# Designing a minibinder against a cyclophilin-like fold protein

The site on this cyclophilin-like fold protein from Providencia posed a mixed chemical problem. Aromatic side chains (Phe65, Tyr98, Trp101) lay near acidic ones (Asp67, Glu69, Asp111), so a binder had to cover nonpolar surface without stranding charged groups away from water. All structures and outcomes here were computed, and none was measured at the bench.

Target sequence: MRKLMQALSLIVLLSSSDLFAEGDVMLKIQLETSSGEIATATLIDNQPAKDFYNSLPLTLTLSDFADTEKQARGLPNSLNTKESPKGYQPKSGDLAHYKPWNNFIIFYNDDNFANGLVLLGHLDNNIVIFSQKGDITVTMTKITP

Starting binder: DLDLDKLDKEEVREKLKEHKFIIKGMQADEDYLRIKVENPKGQKFNITYDLKKRKNLSPPPKL

Folding the sequences together gives this model.
């Protein structure tokens, strides 16, 4: 009788954990620079962002393009953008993908609408890490719930 | 509106310069050209250009 009641209590706890794990889980990542600076980002709920998340960990060296973004080619797999909009208007702190080059982008200033851009997510903090001129090497890893 | 179609990469660059655009950034691979420009009024435009089709895939920049 005592062992059966304990087993039933365990089943209920496991069921509650399953319900929590099936809720709205925001995919989060850590970005760490080669100098040890840390930021986090939250990914949006779209297919390219899921594909990007599933490709982690990644280390990329980001270079400036104009005065608005850091970018790197070298995503290991193409992202599925089949259902993505034609483009969008980026905001400071956005993580993005430029379809024609299969690259990864961090915006550190607002920019105008651009065809080929796909939003992946947004920095939670520390945008200033990426606004400094010059190449920056970043390692991106999953943050597990 | 400035028409950029039917040009190669250097002709696109020169046409933008002829019309007094400031090129804020310009990068290409074999297939695509990405340009950030500013017109004399200070308006900014982002251009995605198909180098093989010689076609602007973006809204044309305004003079």
């Amino acid at each position: 009788m005592r062992k059966l009641m304990q087993a039933l209590s365990l089943i209920v706890l496991l069921s509650s954990s399953d319900l929590f794990a099936e809720g709205d889980v925001m995919l989060k990542i850590q970005l760490e620079t080669s100098s040890g600076e840390i930021a986090t980002a939250t990914l949006i709920d779209n297919q390219p962002a899921k594909d990007f998340y599933n490709s982690l960990p990644l280390t990329l060296t980001l270079s400036d393009f104009a005065d608005t973004e850091k970018q790197a080619r070298g995503l290991p797999n193409s992202l599925n953008t089949k259902e993505s909009p034609k483009g969008y208007q980026p905001k400071s702190g956005d993580l993005a993908h430029y379809k024609p080059w299969n690259n990864f982008i961090i915006f550190y200033n607002d920019d105008n609408f651009a065809n080929g851009l796909v939003l992946l997510g947004h920095l939670d903090n520390n945008i200033v890490i990426f606004s400094q001129k010059g190449d920056i090497t970043v390692t991106m890893t999953k943050i597990t719930p | 509106d400035l028409d950029l179609d039917k040009l190669d990469k250097e002709e696109v660059r020169e046409k933008l310069k002829e019309h007094k655009f400031i090129i804020k950034g310009m990068q290409a691979d074999e297939d695509y050209l990405r340009i950030k420009v500013e017109n004399p009024k200070g308006q900014k435009f982002n251009i995605t250009y198909d180098l093989k089709k010689r076609k602007n895939l973006s809204p044309p920049p305004k003079l």

The binder had 63 residues; below, every residue numbered higher than that belongs to the target, and all others to the binder. It approached with three strands. Gln27 on the first lay against Phe65 and Trp101, Arg34 and Lys36 on the second paired with target acids, and Asn46 and Thr48 on the third formed hydrogen bonds. Each design was compared with the working design, the best up to that point.

## The first strand and target Phe65

Taken on its own, G25Q appeared to disfavor predicted binding strongly. Gly25 had only grazed Phe65 and Ala66, and with glutamine no reliable pose emerged. There was probably too little room for a side chain.

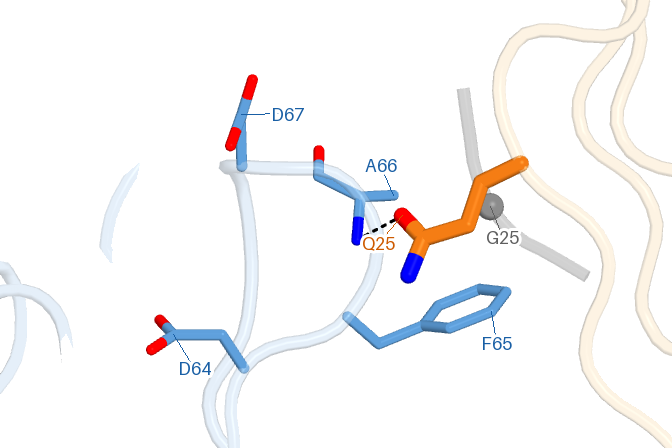
G25Q beside target Phe65 and Ala66, with the old side chain gray, the new one orange and target residues blue. Dashes in these pictures mark polar contacts in a single prediction; some don't hold up in repeat predictions, and the text doesn't count them.

The Q27E/A28S/K36N variant showed improved predicted binding and became the working design. Glu27 still covered Phe65 and Trp101, and formed a salt bridge with Arg73, while Ser28 remained peripheral. The shorter, neutral Asn36 gave up lysine's salt bridges but hydrogen-bonded to Asp111. No swap could be credited individually.

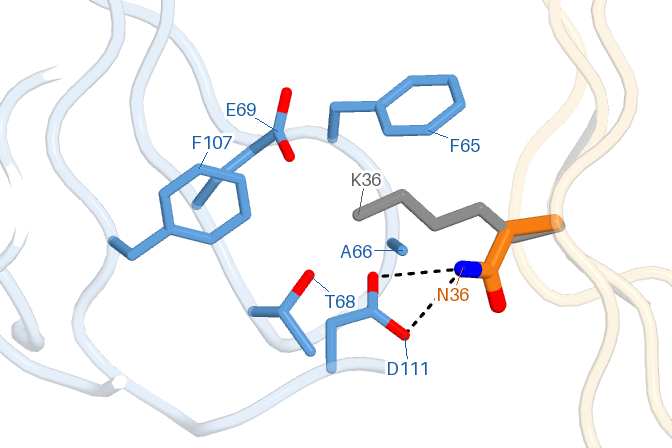
K36N among target Phe65, Ala66, Glu69 and Asp111.

For G25A, the modelled interface bound worse. The new methyl group rested on Phe65 and Ala66, but Asn36 lost its contact with Phe65. Together with the glutamine result, this suggested a close approach between the chains that suited glycine.

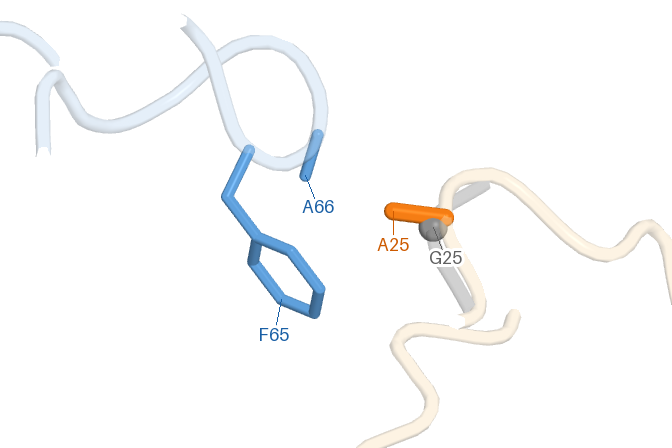
G25A against target Phe65 and Ala66.

## Around target Trp101 and the acidic patch

By itself, T48L appeared to favor binding in the prediction, and it was carried forward. Thr48 had hydrogen-bonded to Tyr98 and the backbone of Asn115, whereas leucine lay against Pro100. Tyr32 also settled onto Trp101, and Glu27 lost its bridge to Arg73. Nonpolar contact in this ring-rich corner was apparently worth more than the polar bonds surrendered.

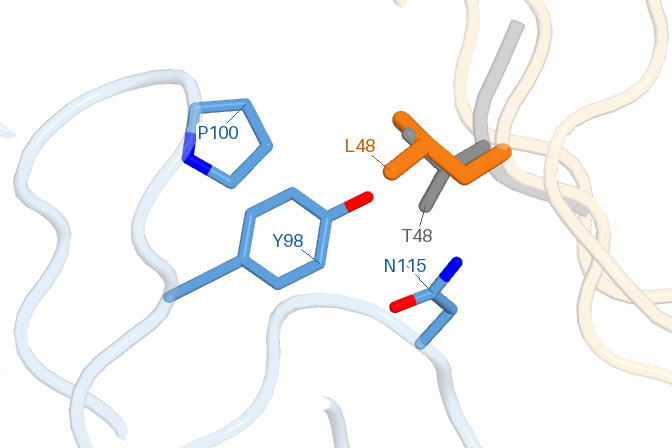
T48L near target Tyr98, Pro100 and Asn115.

The M26A/N36K variant showed reduced predicted binding. The restored Lys36 paired with Glu69 and Asp111, but Lys24 and Lys44 lost salt bridges to Asp67, and Lys24 left Ala66. Position 26 hardly met the target with either side chain, so any cost of trimming methionine may have arisen within the binder.

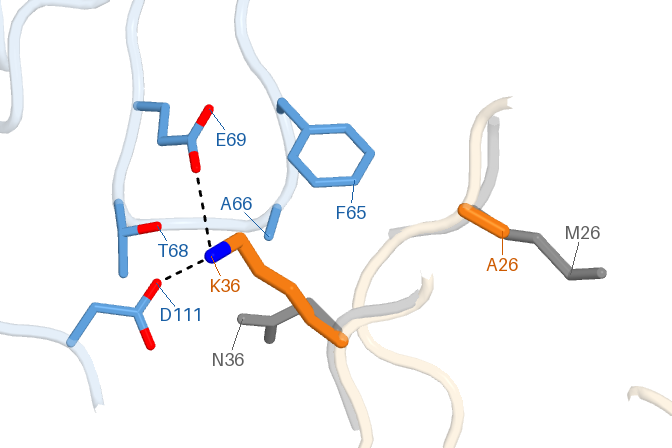
N36K and M26A, with target Phe65, Glu69 and Asp111.

With D29T/N36K, the interface was predicted to bind better, and this became the working design. Lys36 made the same gains as before, and the same Asp67 bridges disappeared, so the partner swaps probably explained the opposite outcomes. Thr29 dropped aspartate's hydrogen bond to Trp101 but stayed against the ring, which Leu48 now reached too. A neutral residue may have suited that surface better than a charged one.

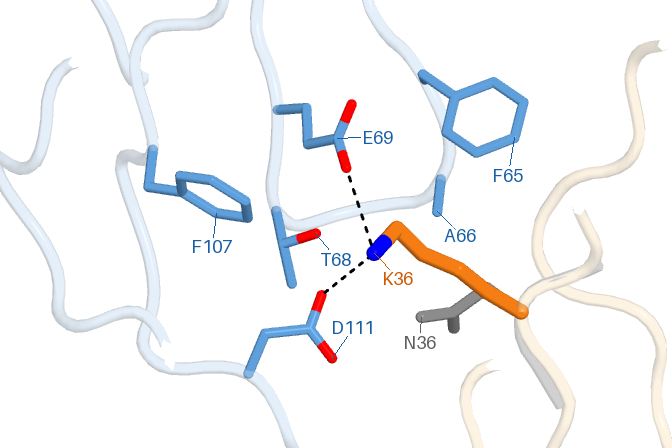
N36K with target Phe65, Ala66, Glu69 and Asp111.

Taken together, L33Y/R34W/L57F appeared to disfavor modelled binding heavily. Arg34 had spanned Phe65, Tyr98 and Trp101 while pairing with Glu69; tryptophan retained only Phe65. The binder shifted, Phe57 met Pro100, Tyr33 found no lasting partner, and Glu27 lost its hold on the target. Losing arginine's combination of reach and charge was one plausible cause.

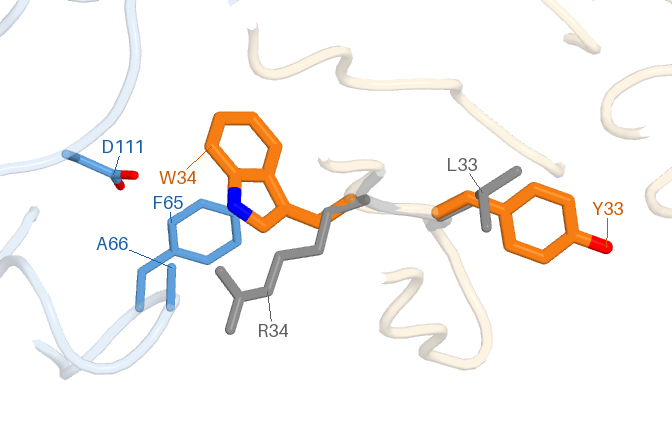
R34W and L33Y near target Phe65, Ala66 and Asp111, with the old binder superposed on the new pose.

The K24R/T29I/K44R variant showed sharply reduced predicted binding. Both arginines formed salt bridges with Asp67, and Ile29 touched Arg73 as well as Trp101. Position 44 no longer made its backbone hydrogen bond to Asn112, and Leu48 moved from Trp101 to Pro100. The contacts did not readily explain so large a drop.

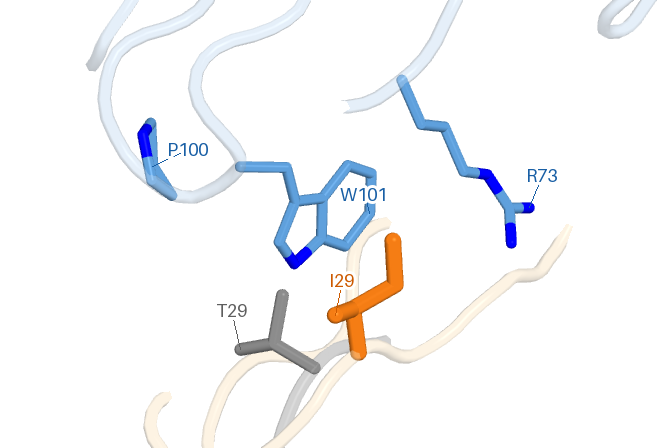
T29I beside target Arg73, Pro100 and Trp101.

## Binder Glu27 and its neighbors

For E27P/K36R, the computed interface bound far worse, and no dependable pose was found. Glu27 had covered Phe65 and Trp101 and hydrogen-bonded to Gln71. Proline lacks a backbone NH and may have distorted the strand, although the bulkier head of Arg36 could also have contributed.

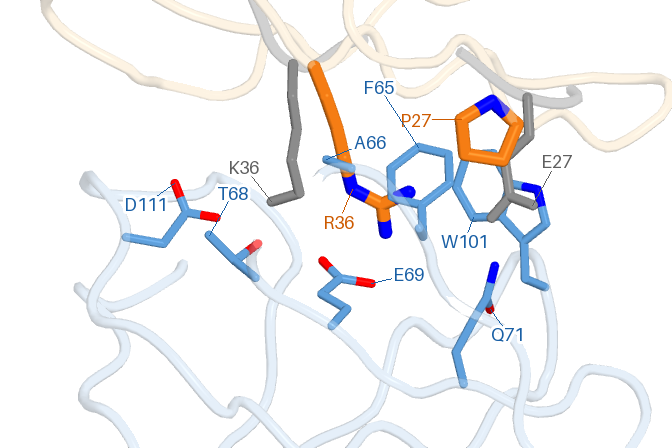
K36R and E27P near target Phe65, Glu69, Gln71 and Trp101, with the variant overlaid on the earlier pose.

As a pair, E27Y/K44T appeared to disfavor predicted binding severely, again leaving the pose uncertain. Tyrosine may have been too large for glutamate's place by Phe65 and Trp101. Lys44 had bonded to Asn112 through backbone atoms, which threonine also has, but its share of the loss was unknown.

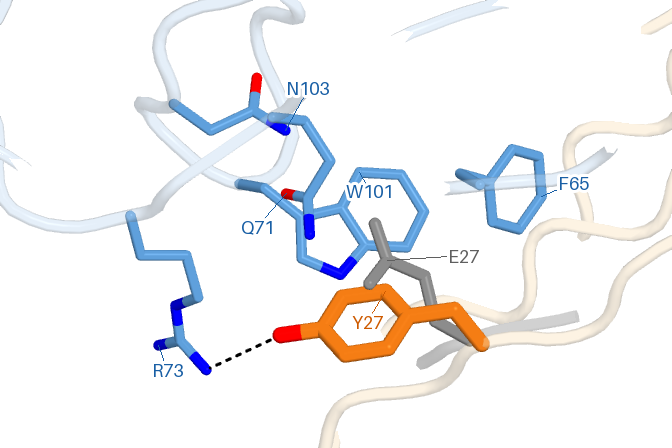
E27Y among target Phe65, Gln71, Arg73 and Trp101.

The E27L/S28P variant showed greatly reduced binding in the model. Leu27 preserved the contacts with both aromatic rings but could not hydrogen-bond to Gln71, and Lys36 shifted toward Thr68. The missing polar tip, or a proline in the strand at 28, could have been responsible.

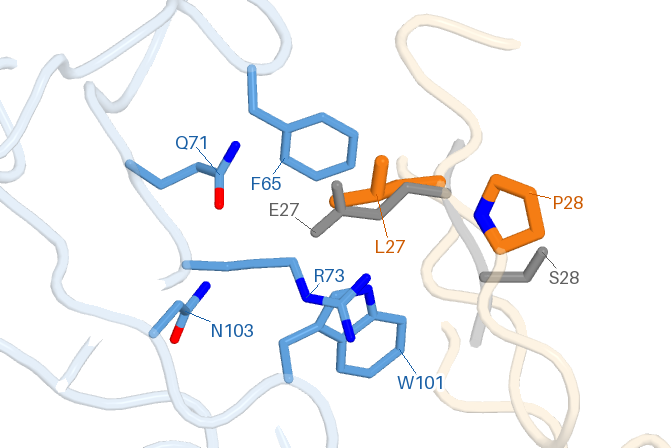
E27L and S28P, with target Phe65, Gln71 and Trp101.

## The second and third strands

With S28T/R34K, the interface was expected to bind far worse. Thr28 stayed as marginal as serine. Lys34 lay against the same aromatics as arginine but missed the salt bridge to Glu69, and Leu48 slipped off Trp101. Positive charge alone seemed insufficient here, perhaps because arginine's flat guanidinium group offers more reach and more hydrogen-bond donors.

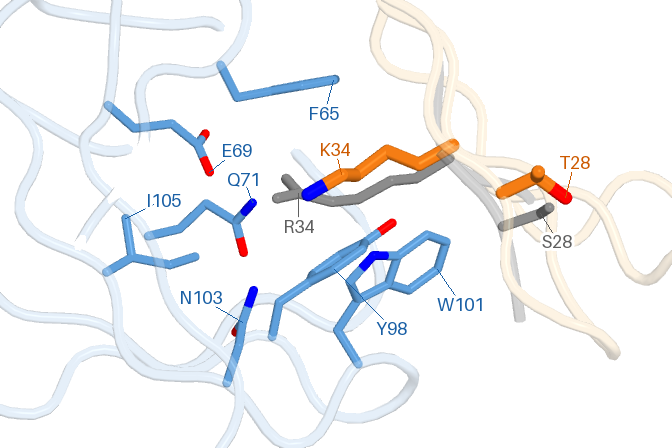
R34K and S28T, with target Phe65, Glu69, Tyr98 and Trp101.

On its own, K36W appeared to disfavor predicted binding strongly, and no credible pose remained. Lysine had run along Phe65 and Ala66 to reach Glu69 and Asp111. Since neutral asparagine had been accommodated, the indole's bulk among those acids probably mattered beyond the lost charge.

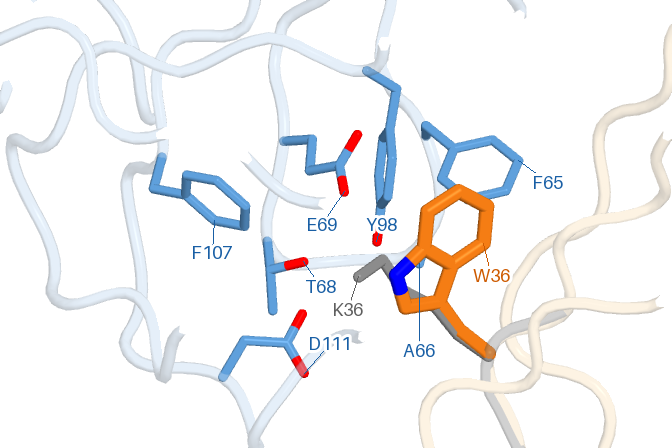
K36W near target Phe65, Glu69 and Asp111, with the variant overlaid on the earlier pose.

The K24L/N46T variant showed reduced computed binding. Asn46 had hydrogen-bonded to Asp111 and the backbone of Asn112 and Phe113, whereas the shorter threonine kept only the contact with Ala114. Position 24 was peripheral before and after, making those lost bonds the likelier cause.

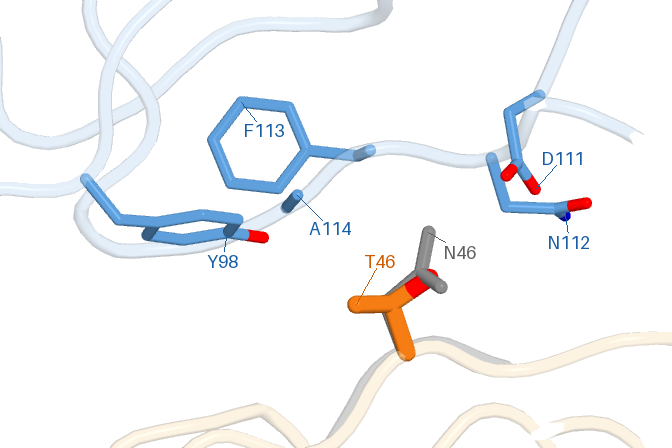
N46T beside target Asp111, Asn112, Phe113 and Ala114.

For L33V/L48M, the modelled interface bound about the same, and the working design was retained. Met48 stayed on Trp101 and exchanged Asn115 for Tyr98, while Val33 remained at the fringe. Thr29 gained Pro100, but Glu38 came near the like-charged Asp67. Position 48 seemed to accept either hydrophobic side chain.

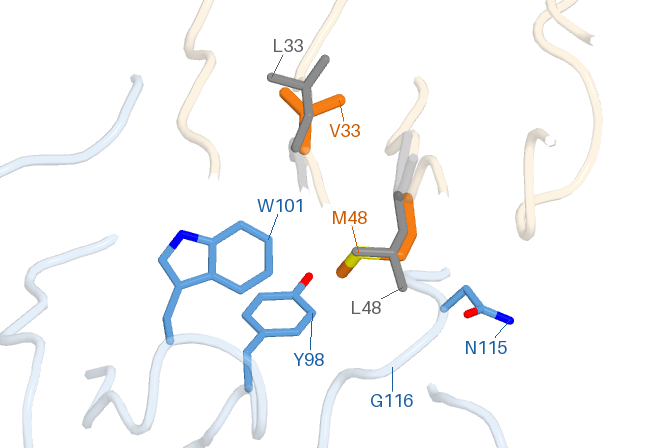
L48M and L33V, with target Tyr98, Trp101 and Asn115.

In combination, Y32L/L33R/R34E appeared to disfavor predicted binding heavily, with no trustworthy pose. The swaps removed the tyrosine ring from Pro100 and Trp101, charged a position that had scarcely met the target, and put an acid where arginine had paired with Glu69. Repulsion there was a likely contributor.

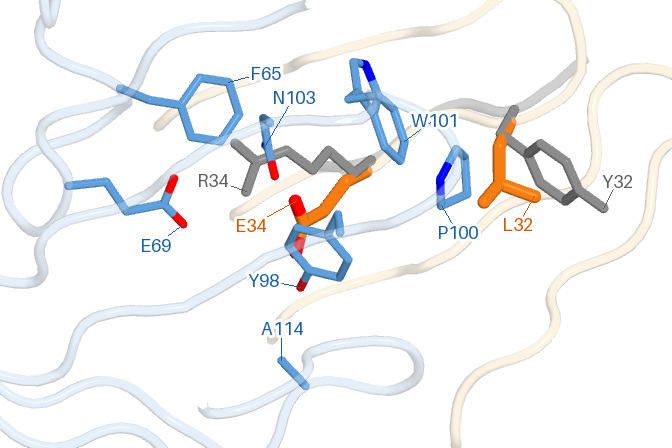
R34E and Y32L near target Glu69, Pro100 and Trp101, with the variant overlaid on the earlier pose.

The K24E/M26F/R34W variant showed much weaker predicted binding and no settled pose. Tryptophan again could not replace the salt bridge to Glu69, Glu24 introduced negative charge near Asp67, and Phe26 enlarged a residue that had only brushed Phe65. Their effects could not be separated.

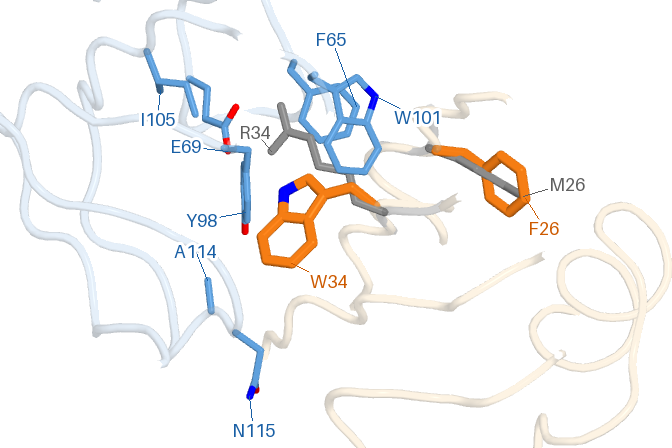
R34W and M26F near target Phe65, Glu69 and Trp101, with the variant overlaid on the earlier pose.

## What this target wants

The best design overall came from the D29T/N36K step. It differed from the start by Q27E/A28S/D29T/T48L, with Lys36 restored, and its confidently modelled interface was predicted to bind far better.

Final binder: DLDLDKLDKEEVREKLKEHKFIIKGMESTEDYLRIKVENPKGQKFNILYDLKKRKNLSPPPKL

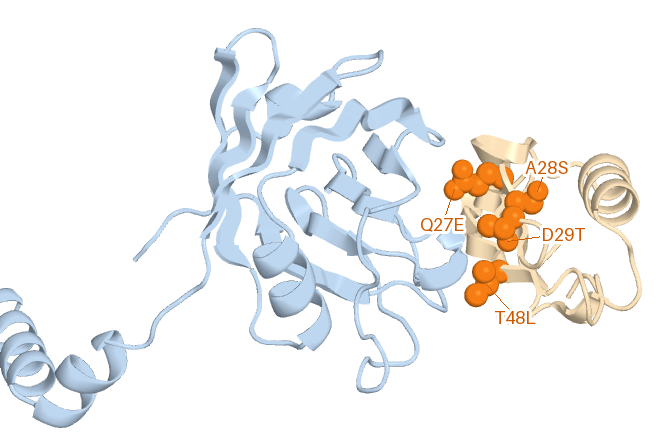
The final complex, with the target pale blue, the binder pale orange and side chains changed from the start as orange spheres.

The predictions favored covering target Trp101 with uncharged residues: threonine at 29, tyrosine at 32, and leucine or methionine at 48. Across Phe65 they favored side chains with a nonpolar stem and a polar tip, namely Glu27 reaching Gln71, Arg34 reaching Glu69, and Lys36 reaching Glu69 and Asp111. They also favored Asn46 bonded to the Asp111 loop, alongside the backbone bond from position 44, and glycine at 25.

Single swaps argued against a side chain at 25 and tryptophan at 36. Combined swaps argued, less directly, against replacing Arg34, losing the polar tip at 27, shortening Asn46 or putting proline in the first strand. Extra salt bridges to Asp67 were no guarantee of better predicted binding.